The target is a CdiI family contact-dependent growth inhibition immunity protein from Pseudomonadota.

Target sequence: MMRRSSHTNYKLLETQIYEYKGSYFVLEMCQQGQVLLPQHGSEQLASEFCALSAKLDRDVGAEELGQATLKALNDFDTQAHSFDEYDIAGRNKVVSGWFGARGMGILEKNCRVVQVLRYLERGEIRVVPFDNHNRINWNGPMEEKAVSLSGNAGAFEVGRTVQSAFLSATYHPKREDPVS

Starting minibinder sequence: MKKRKLYLFRTIIVPRDQAETEFEEFIEDLKEKFKGNGIEVQPHIQEFPDDPDMILLQMHIKIYKD

Structure prediction before any mutation:
Amino acid sequence: MMRRSSHTNYKLLETQIYEYKGSYFVLEMCQQGQVLLPQHGSEQLASEFCALSAKLDRDVGAEELGQATLKALNDFDTQAHSFDEYDIAGRNKVVSGWFGARGMGILEKNCRVVQVLRYLERGEIRVVPFDNHNRINWNGPMEEKAVSLSGNAGAFEVGRTVQSAFLSATYHPKREDPVS
Amino acid sequence: MKKRKLYLFRTIIVPRDQAETEFEEFIEDLKEKFKGNGIEVQPHIQEFPDDPDMILLQMHIKIYKD
């Protein structure tokens, strides 16, 4: 008999794509190790940024953007952690360095974000723009603007959907540099 | 002095009727792990149109350290 305080379905792959200073940054994500967040009866760990998977010009075509997105989804949780759990400054420097940003605050203020999820058991890819403008709900998903695709969707369809989602995603209200 | 932020994420799929409990348990575990730090957690819920009994619970976390 299995006793659980919660039930989770963690057959889920994830990438987040940041648009910053005229480029798309497709991030490889991984599940957090035990040292950053407590495990409490769930088989799923929290996810975090693990590596930069691809950097693309913002005017890249849908096919190439979709290929990068699908690759990052398939690479979910394939990298080992490289951060010391207690070295937040070092982690932030590495992560912001992927973007060429001087710090995470600069990145946060000047980006738009689209999340892409792949539900393995459901055969679904979901593309979700983030609302970076509403600081009460900071950088949260805009579910009402999310688009679901077949899990068999090809690179062109995925890339076009990501491009469309960026039209809905918002910048931080204290954005310092115009991007478009 | 400006505190540095650690950005973390927790994403789980749970039955709708367990979402509050799961969130509360996660918050308590997080407070124990990062006792002494400032913690902000922003939960987000996404629904499945064809399975109303399940939700995606996403938690965006900021941990503030000196």
């Amino acid at each position: 008999m299995m006793r659980r305080s919660s039930h989770t379905n963690y057959k889920l792959l994830e990438t987040q794509i940041y648009e910053y200073k005229g480029s798309y940054f497709v991030l490889e994500m991984c599940q957090q190790g035990q040292v950053l967040l407590p495990q409490h009866g769930s088989e799923q760990l929290a996810s975090e940024f693990c590596a930069l998977s691809a950097k693309l010009d913002r005017d890249v075509g849908a096919e190439e953007l979709g290929q990068a997105t699908l690759k990052a989804l398939n690479d979910f949780d394939t990298q080992a952690h490289s951060f010391d759990e207690y070295d937040i400054a070092g982690r932030n420097k590495v992560v912001s360095g992927w973007f060429g940003a001087r710090g995470m605050g600069i990145l946060e203020k000047n980006c738009r974000v689209v999340q892409v999820l792949r539900y393995l058991e459901r055969g679904e890819i979901r593309v979700v723009p983030f609302d970076n403008h509403n600081r009460i709900n900071w950088n949260g998903p805009m579910e009402e603007k999310a688009v679901s695709l077949s899990g068999n969707a090809g690179a062109f369809e995925v890339g076009r959907t990501v491009q469309s989602a960026f039209l809905s995603a918002t910048y931080h209200p204290k954005r310092e540099d115009p991007v478009s | 002095m400006k505190k540095r932020k650690l950005y973390l994420f927790r994403t789980i799929i749970v039955p709708r009727d367990q979402a509050e409990t799961e969130f509360e348990e996660f918050i308590e575990d997080l407070k124990e792990k990062f006792k002494g730090n400032g913690i902000e957690v922003q939960p987000h819920i996404q629904e499945f149109p064809d399975d109303p009994d399940m939700i995606l619970l996403q938690m965006h976390i900021k941990i503030y350290k000196d």

All structures and binding effects described here were predicted by computation, not measured in a laboratory.

The first trial changed the binder's Ile13 to Asn in the first strand and His60 to Arg in the third. The starting design had no reliable placement on the target, so none of its residues had assignable contacts. Predicted binding after these substitutions was about the same. The variant could not be placed either, and the start remained the parent sequence.

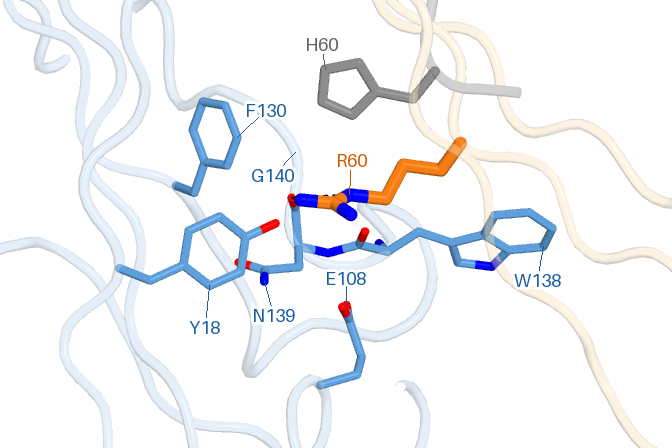
His60 to Arg near target Trp138 and Asn139, with the old side chain gray, the new one orange and target residues blue. Throughout, dashed lines are the polar contacts of just the one model drawn; some don't hold up in repeat predictions, and the text doesn't count them.

The second trial changed Glu25 to Lys and Phe26 to Leu in the binder's helix. With these in place, predicted affinity roughly held. Lys25 now rested against target His40 and Leu26 against target Leu37, but those contacts brought no clear advantage, and neither substitution was kept.

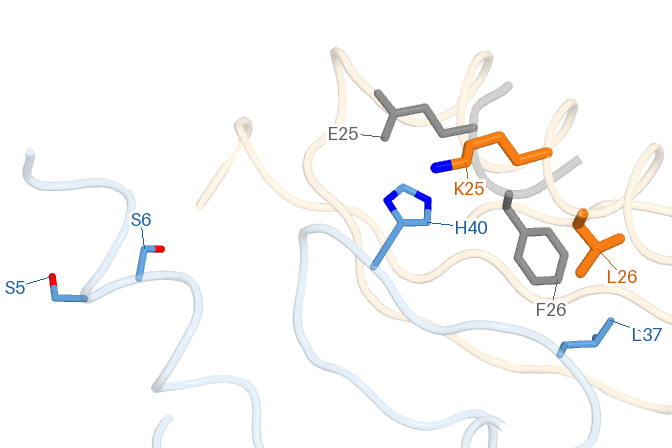
Glu25 to Lys and Phe26 to Leu, with target Leu37 and His40.

Next came Phe48 to Glu in a binder loop and Lys62 to Glu in the third strand. This variant's modelled binding was weaker than that of the parent sequence, and it was discarded. Its placement stayed uncertain, so contacts could not show whether the lost aromatic ring or the added negative charge mattered.

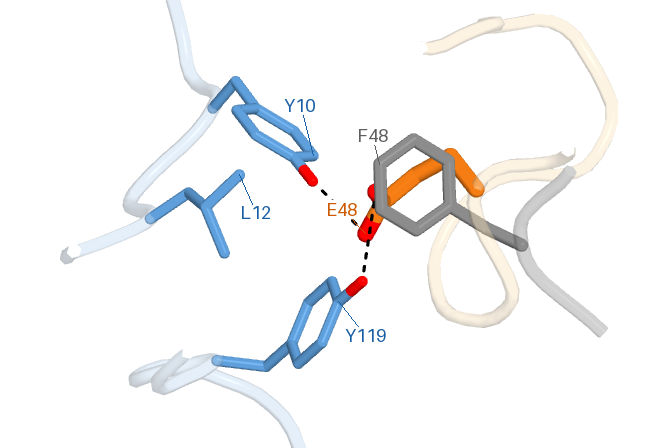
Phe48 to Glu near target Tyr10, Leu12 and Tyr119, with the old binder overlaid on the new pose.

The fourth trial removed charges from the binder's helix, changing Asp29 to Asn and Lys33 to Gly. The predicted verdict was an equivalent binder. Glycine tends to loosen a helix, but no clear cost appeared in a design that still lacked a defined interface. The parent sequence was retained.

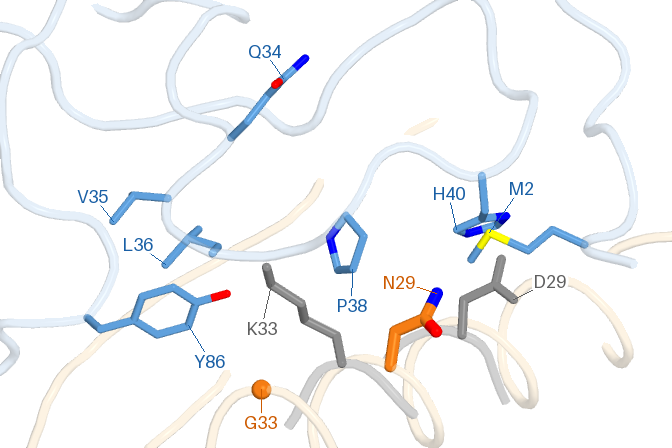
Asp29 to Asn and Lys33 to Gly, with target Gln34, Val35 and Tyr86.

The fifth trial combined Lys5 to Met and Ile12 to Arg in the binder's first strand with Leu56 to Phe in the third. The computed result was a loss of binding relative to the parent sequence. No dependable pose emerged to explain it, and all three were dropped.

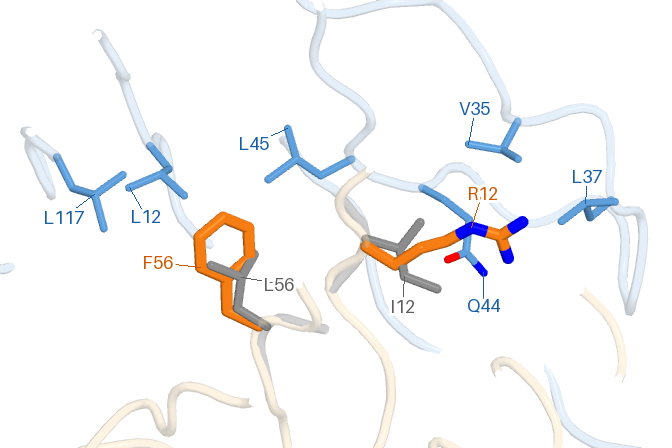
Ile12 to Arg and Leu56 to Phe near target Leu12, Leu45 and Leu117, with the old binder overlaid on the new pose.

The sixth trial changed the binder's Ile13 to Thr and, in the second strand, Gln46 to Arg. Binding after this pair was predicted to be weaker. The interface remained unresolved, leaving the cause open, and the pair was set aside.

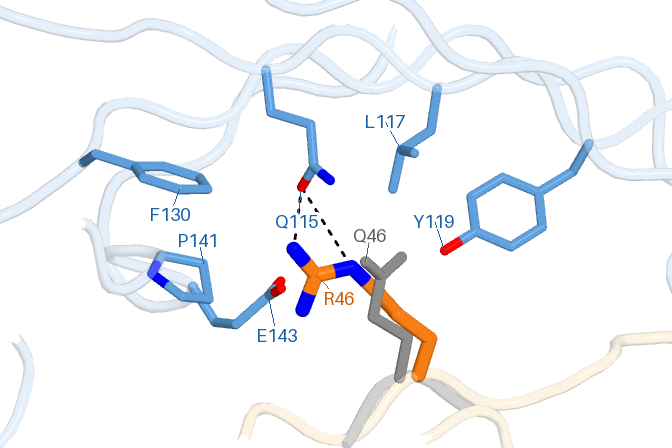
Gln46 to Arg near target Gln115, Pro141 and Glu143, with the old binder overlaid on the new pose.

The seventh trial paired Arg10 to Glu, a charge reversal in the first strand, with Gln46 to Leu. When these went into the binder, predicted affinity fell, again without a trustworthy pose, and they were rejected. Both variants lacking Gln46 had fared worse, which hinted that glutamine was useful there, although each carried another substitution.

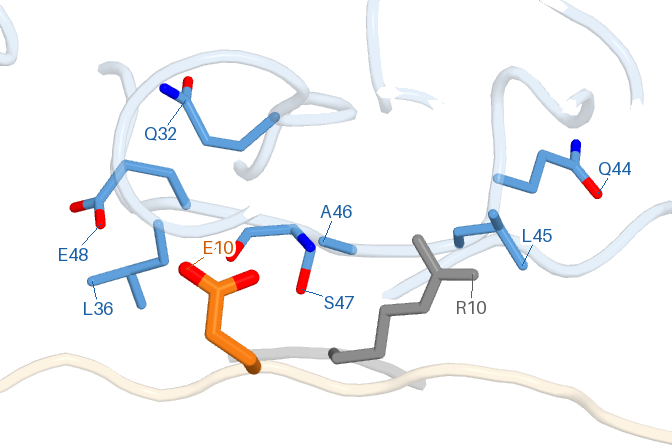
Arg10 to Glu, with target Ala46, Ser47 and Glu48.

The eighth trial changed the binder's Lys5 to Tyr and Leu56 to Met. This variant was expected to bind more weakly than the parent sequence and was not kept. There were no firm contacts to interpret. Both positions had also changed together in the fifth trial, so their effects could not be separated.

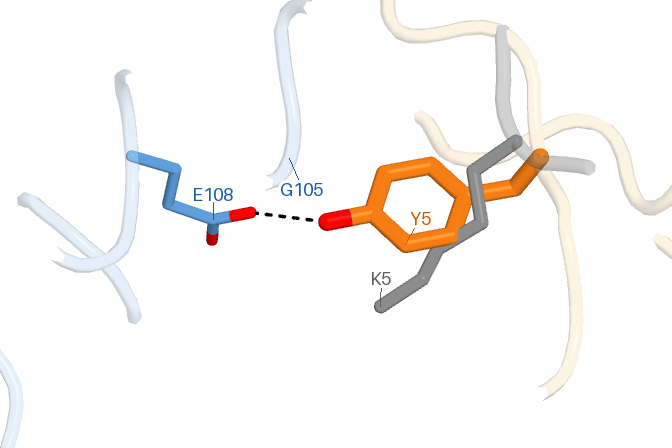
Lys5 to Tyr near target Gly105 and Glu108, with the old binder overlaid on the new pose.

The ninth trial changed Leu6 to Ile in the binder's first strand and Asp50 to Pro in a loop. The prediction was an improved binder, which became the parent sequence. Ile6 lay against Ile88 in a target helix, and Pro50 nestled among target Tyr10, Tyr119 and Arg122. Isoleucine suits strands, while proline stiffens loops and sits well against aromatic rings. Either could have helped the binder settle into place.

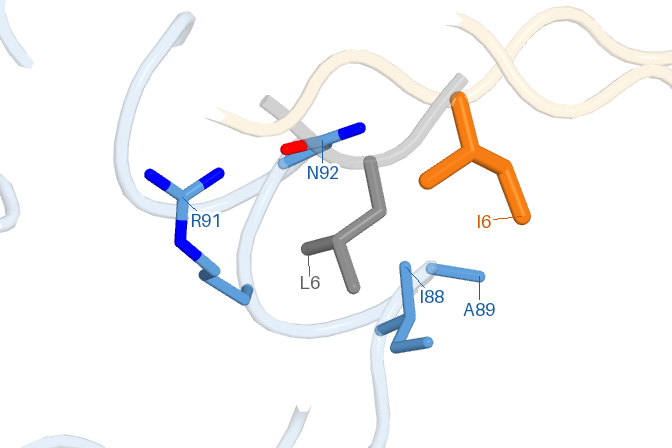
Leu6 to Ile, with target Ile88, Arg91 and Asn92.

The tenth trial changed the binder's Ile12 to Val and Glu25 to Lys. Ile12 had only grazed target Glu43, Leu45 and Ala46, while Glu25 had formed a salt bridge with target Arg3. The result for predicted binding was parity with the parent sequence, which stayed in place. Val12 brushed much the same stretch, and Lys25 traded the bridge for a faint contact with target His40. That bridge was probably worth little, as is common for exposed charge pairs.

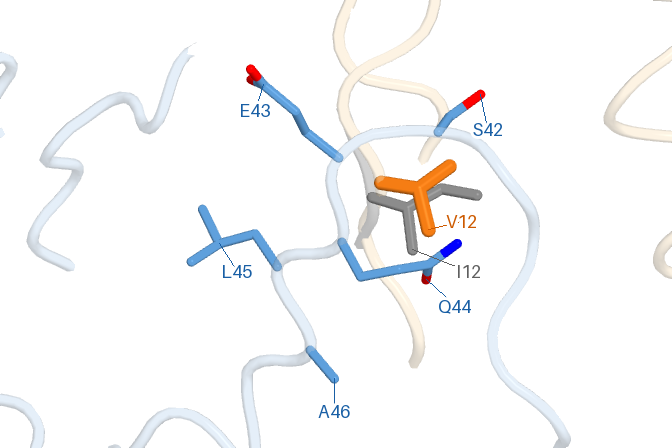
Ile12 to Val, with target Glu43, Gln44, Leu45 and Ala46.

The eleventh trial changed Tyr7 to Pro in the binder's first strand and Met54 to Phe in the third. Tyr7 had made backbone hydrogen bonds to target Arg91 and Asn92, touched Met104 and Gly105, and both touched and hydrogen-bonded to Glu108. Met54 had leaned on target Tyr10. Modelled binding afterward was about the same, and neither substitution was adopted.

Pro7 kept only the Met104 contact, and Phe54 had no lasting partner. Binder His60 moved its hydrogen bond from the backbone of target Asn139 to that of Trp138, while binder Leu8 and Gln42 let go of target Leu37 and Asn137. The contacts did not explain why so much loss was tolerated.

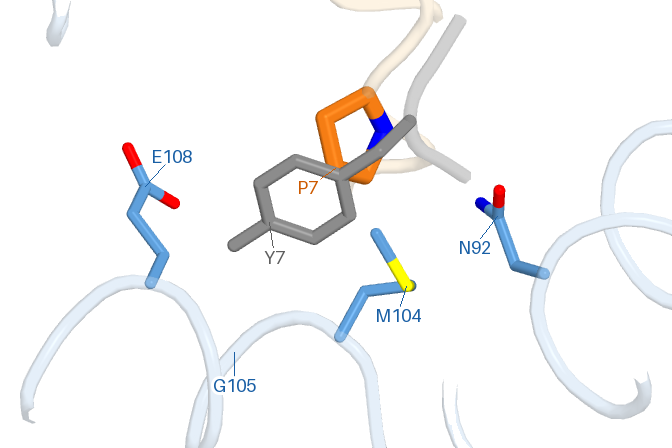
Tyr7 to Pro, with target Asn92, Met104, Gly105 and Glu108.

The twelfth trial changed the binder's Asn37 to Tyr and His60 to Lys. Asn37, in a loop, had made no consistent contact. His60 had rested on target Trp138 and Asn139 and hydrogen-bonded to the latter's backbone. With these substitutions, predicted affinity rose, and both were carried forward.

Lys60 lay along Trp138 and bonded to the backbones of both target residues, while Tyr37 found no regular partner. Binder Glu47 engaged target Glu143 and Pro49 reached target Arg126, although binder Gln46 lost its bond to Glu143 and Gln42 left target Asn137. Lysine's flexible chain and terminal amine plausibly suited the ring and nearby carbonyls, but it was never tested alone. Arginine had brought no gain here in the first trial, in a different background.

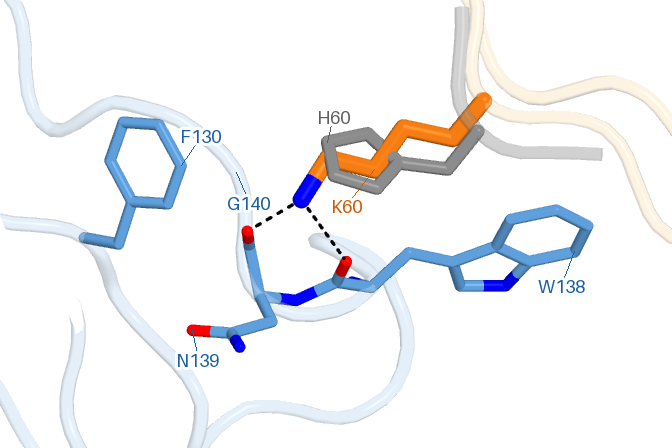
His60 to Lys, with target Phe130, Trp138 and Asn139.

The thirteenth trial made a substitution in each binder strand: Ile6 to Asp, Glu40 to Arg and Ile63 to Phe. Ile6 had touched target Ile88 and Asn92, Glu40 had rested on target Trp138, and Ile63 had lacked a stable contact. This variant's computed binding was stronger than that of the parent sequence, which it replaced.

Asp6 stayed against Ile88, Phe63 joined it there, and Arg40 lay on Trp138. Binder Arg10 and Leu30 gained contact with target Leu36, and Phe34 with target Tyr86, while binder Tyr7, Leu8 and Arg10 lost links to target Gly105, Leu37 and Pro38, respectively. Fuller burial of Ile88 or a positive charge beside the tryptophan ring may have helped, but the credit belonged to the set.

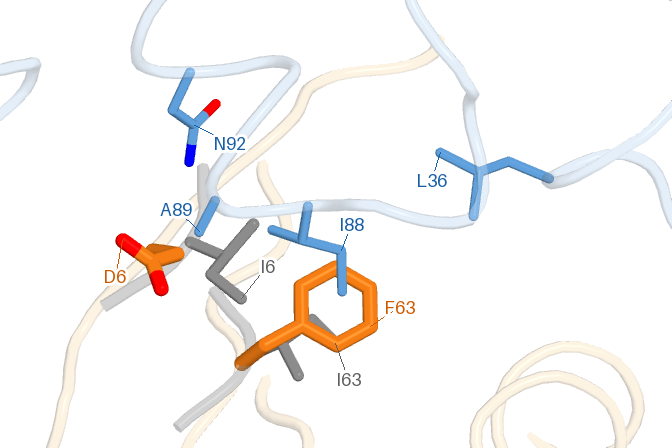
Ile6 to Asp and Ile63 to Phe, with target Leu36, Ile88 and Asn92.

The fourteenth trial changed Asp53 to Trp and Met54 to Thr, where a binder loop entered the third strand. Asp53 had no persistent contact, and Met54 by now only skimmed target Arg4 and Tyr10. The predicted verdict was a severely impaired binder, and the pair was discarded.

Trp53 found no partner, and Thr54 just brushed Tyr10. Farther away, binder Phe9 lost target Met29 and Glu48, and Leu30 lost target Leu36, though Lys33 gained target Tyr86. The local contacts did not account for so large a drop. One possibility was that replacing a turn-friendly aspartate with bulky tryptophan disturbed the fold.

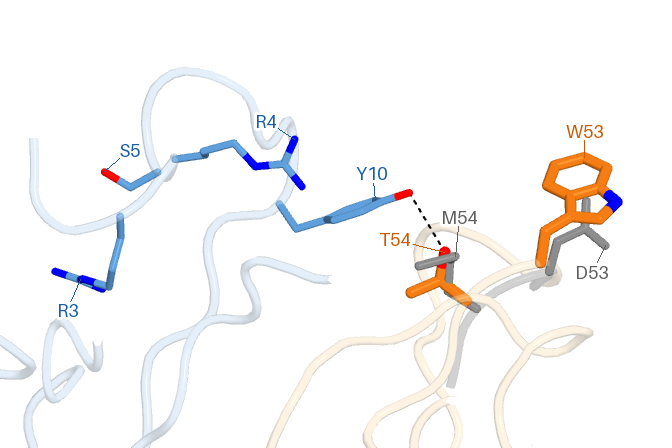
Asp53 to Trp and Met54 to Thr, with target Arg3, Arg4 and Tyr10.

The fifteenth trial changed Asp17 to Glu in a binder loop and Gln42 to Lys in the second strand. Asp17 had grazed target Met1, while Gln42 had touched target Trp138 and hydrogen-bonded to the backbone of Ile136. Predicted binding came out level with the parent sequence, which was retained. Lys42 reproduced the glutamine's contacts, suggesting that either long polar side chain could serve, and Glu17 made no regular contact. Binder Met54 settled against target Tyr10, while Phe9 and Leu30 parted from target Glu48 and Leu36.

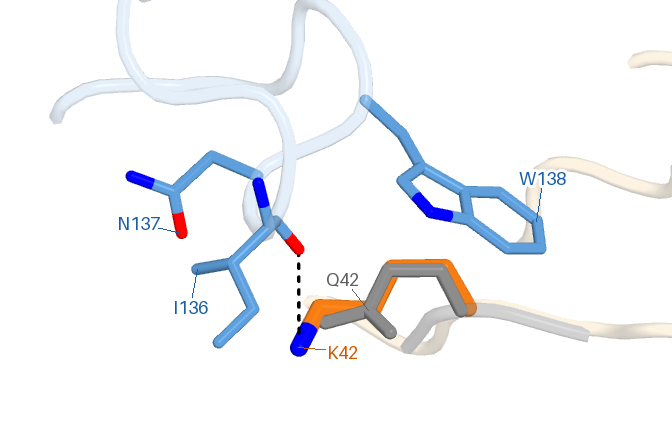
Gln42 to Lys, with target Ile136, Asn137 and Trp138.

The sixteenth trial changed Arg4 to Phe and Leu8 to Gln in the binder's first strand. Arg4 had scarcely reached target Ala89, and Leu8 had lain against target Arg91. Binding after these substitutions was predicted to be stronger, and both were kept.

Phe4 sat on target Gly105, where the absence of a side chain can leave room for a ring, and Gln8 stayed against Arg91. Between them, binder Lys5 gained a backbone hydrogen bond to target Asn92, and Asp6 gained contact with Asn92 and a salt bridge to Arg91. The pair may have seated the strand better against the target's helices.

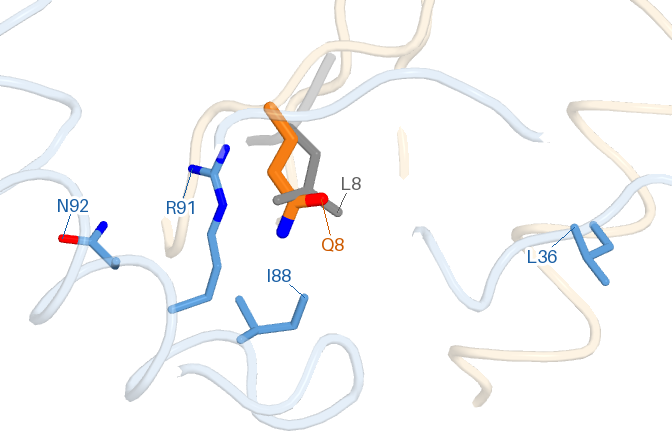
Leu8 to Gln, with target Leu36, Ile88, Arg91 and Asn92.

That variant was the best overall, with a confidently modelled interface and far better predicted binding than the start. It carried Phe4, Asp6, Gln8, Tyr37, Arg40, Pro50, Lys60 and Phe63.

Final sequence: MKKFKDYQFRTIIVPRDQAETEFEEFIEDLKEKFKGYGIRVQPHIQEFPPDPDMILLQMKIKFYKD

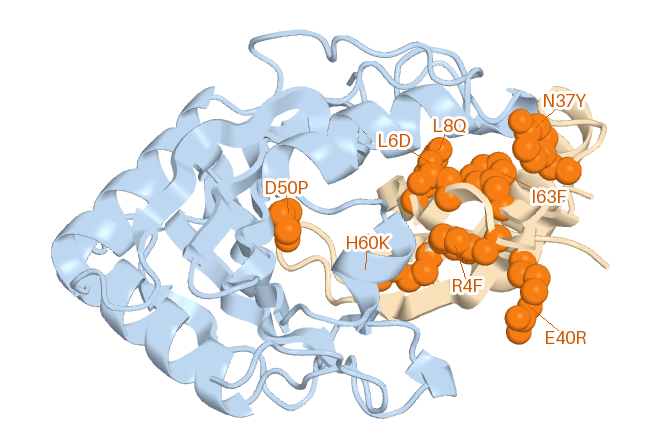
The final complex, with the target pale blue, the binder pale orange and side chains that differ from the start as orange spheres.

The predictions favored a binder whose first strand carried much of the interface. That meant aromatics at positions 4 and 9, against target Gly105 and the Met29 and Phe49 patch, respectively. It also meant complementary charges, with binder Asp6 facing target Arg91 and Arg10 facing target Glu48, while binder Thr11 paired backbone to backbone with target Ser47.

Around that strand, the favored design covered target Ile88 with the rings of Phe34, Tyr37 and Phe63, and surrounded target Trp138 with long polar or positive side chains at 40, 42, 60 and 62. Binder Phe48, Pro49 and Pro50 offered a nonpolar surface to target Tyr119, Gln46 hydrogen-bonded to target Gln115 and Glu143, and Leu56 met target Leu12 and Leu117.

The predictions disfavored glutamates at binder positions 48 and 62, the variants that replaced Arg10, Gln46 or Leu56, and above all Trp53 with Thr54. Because every trial changed several residues at once, these preferences were better supported as combinations than as rules for single positions.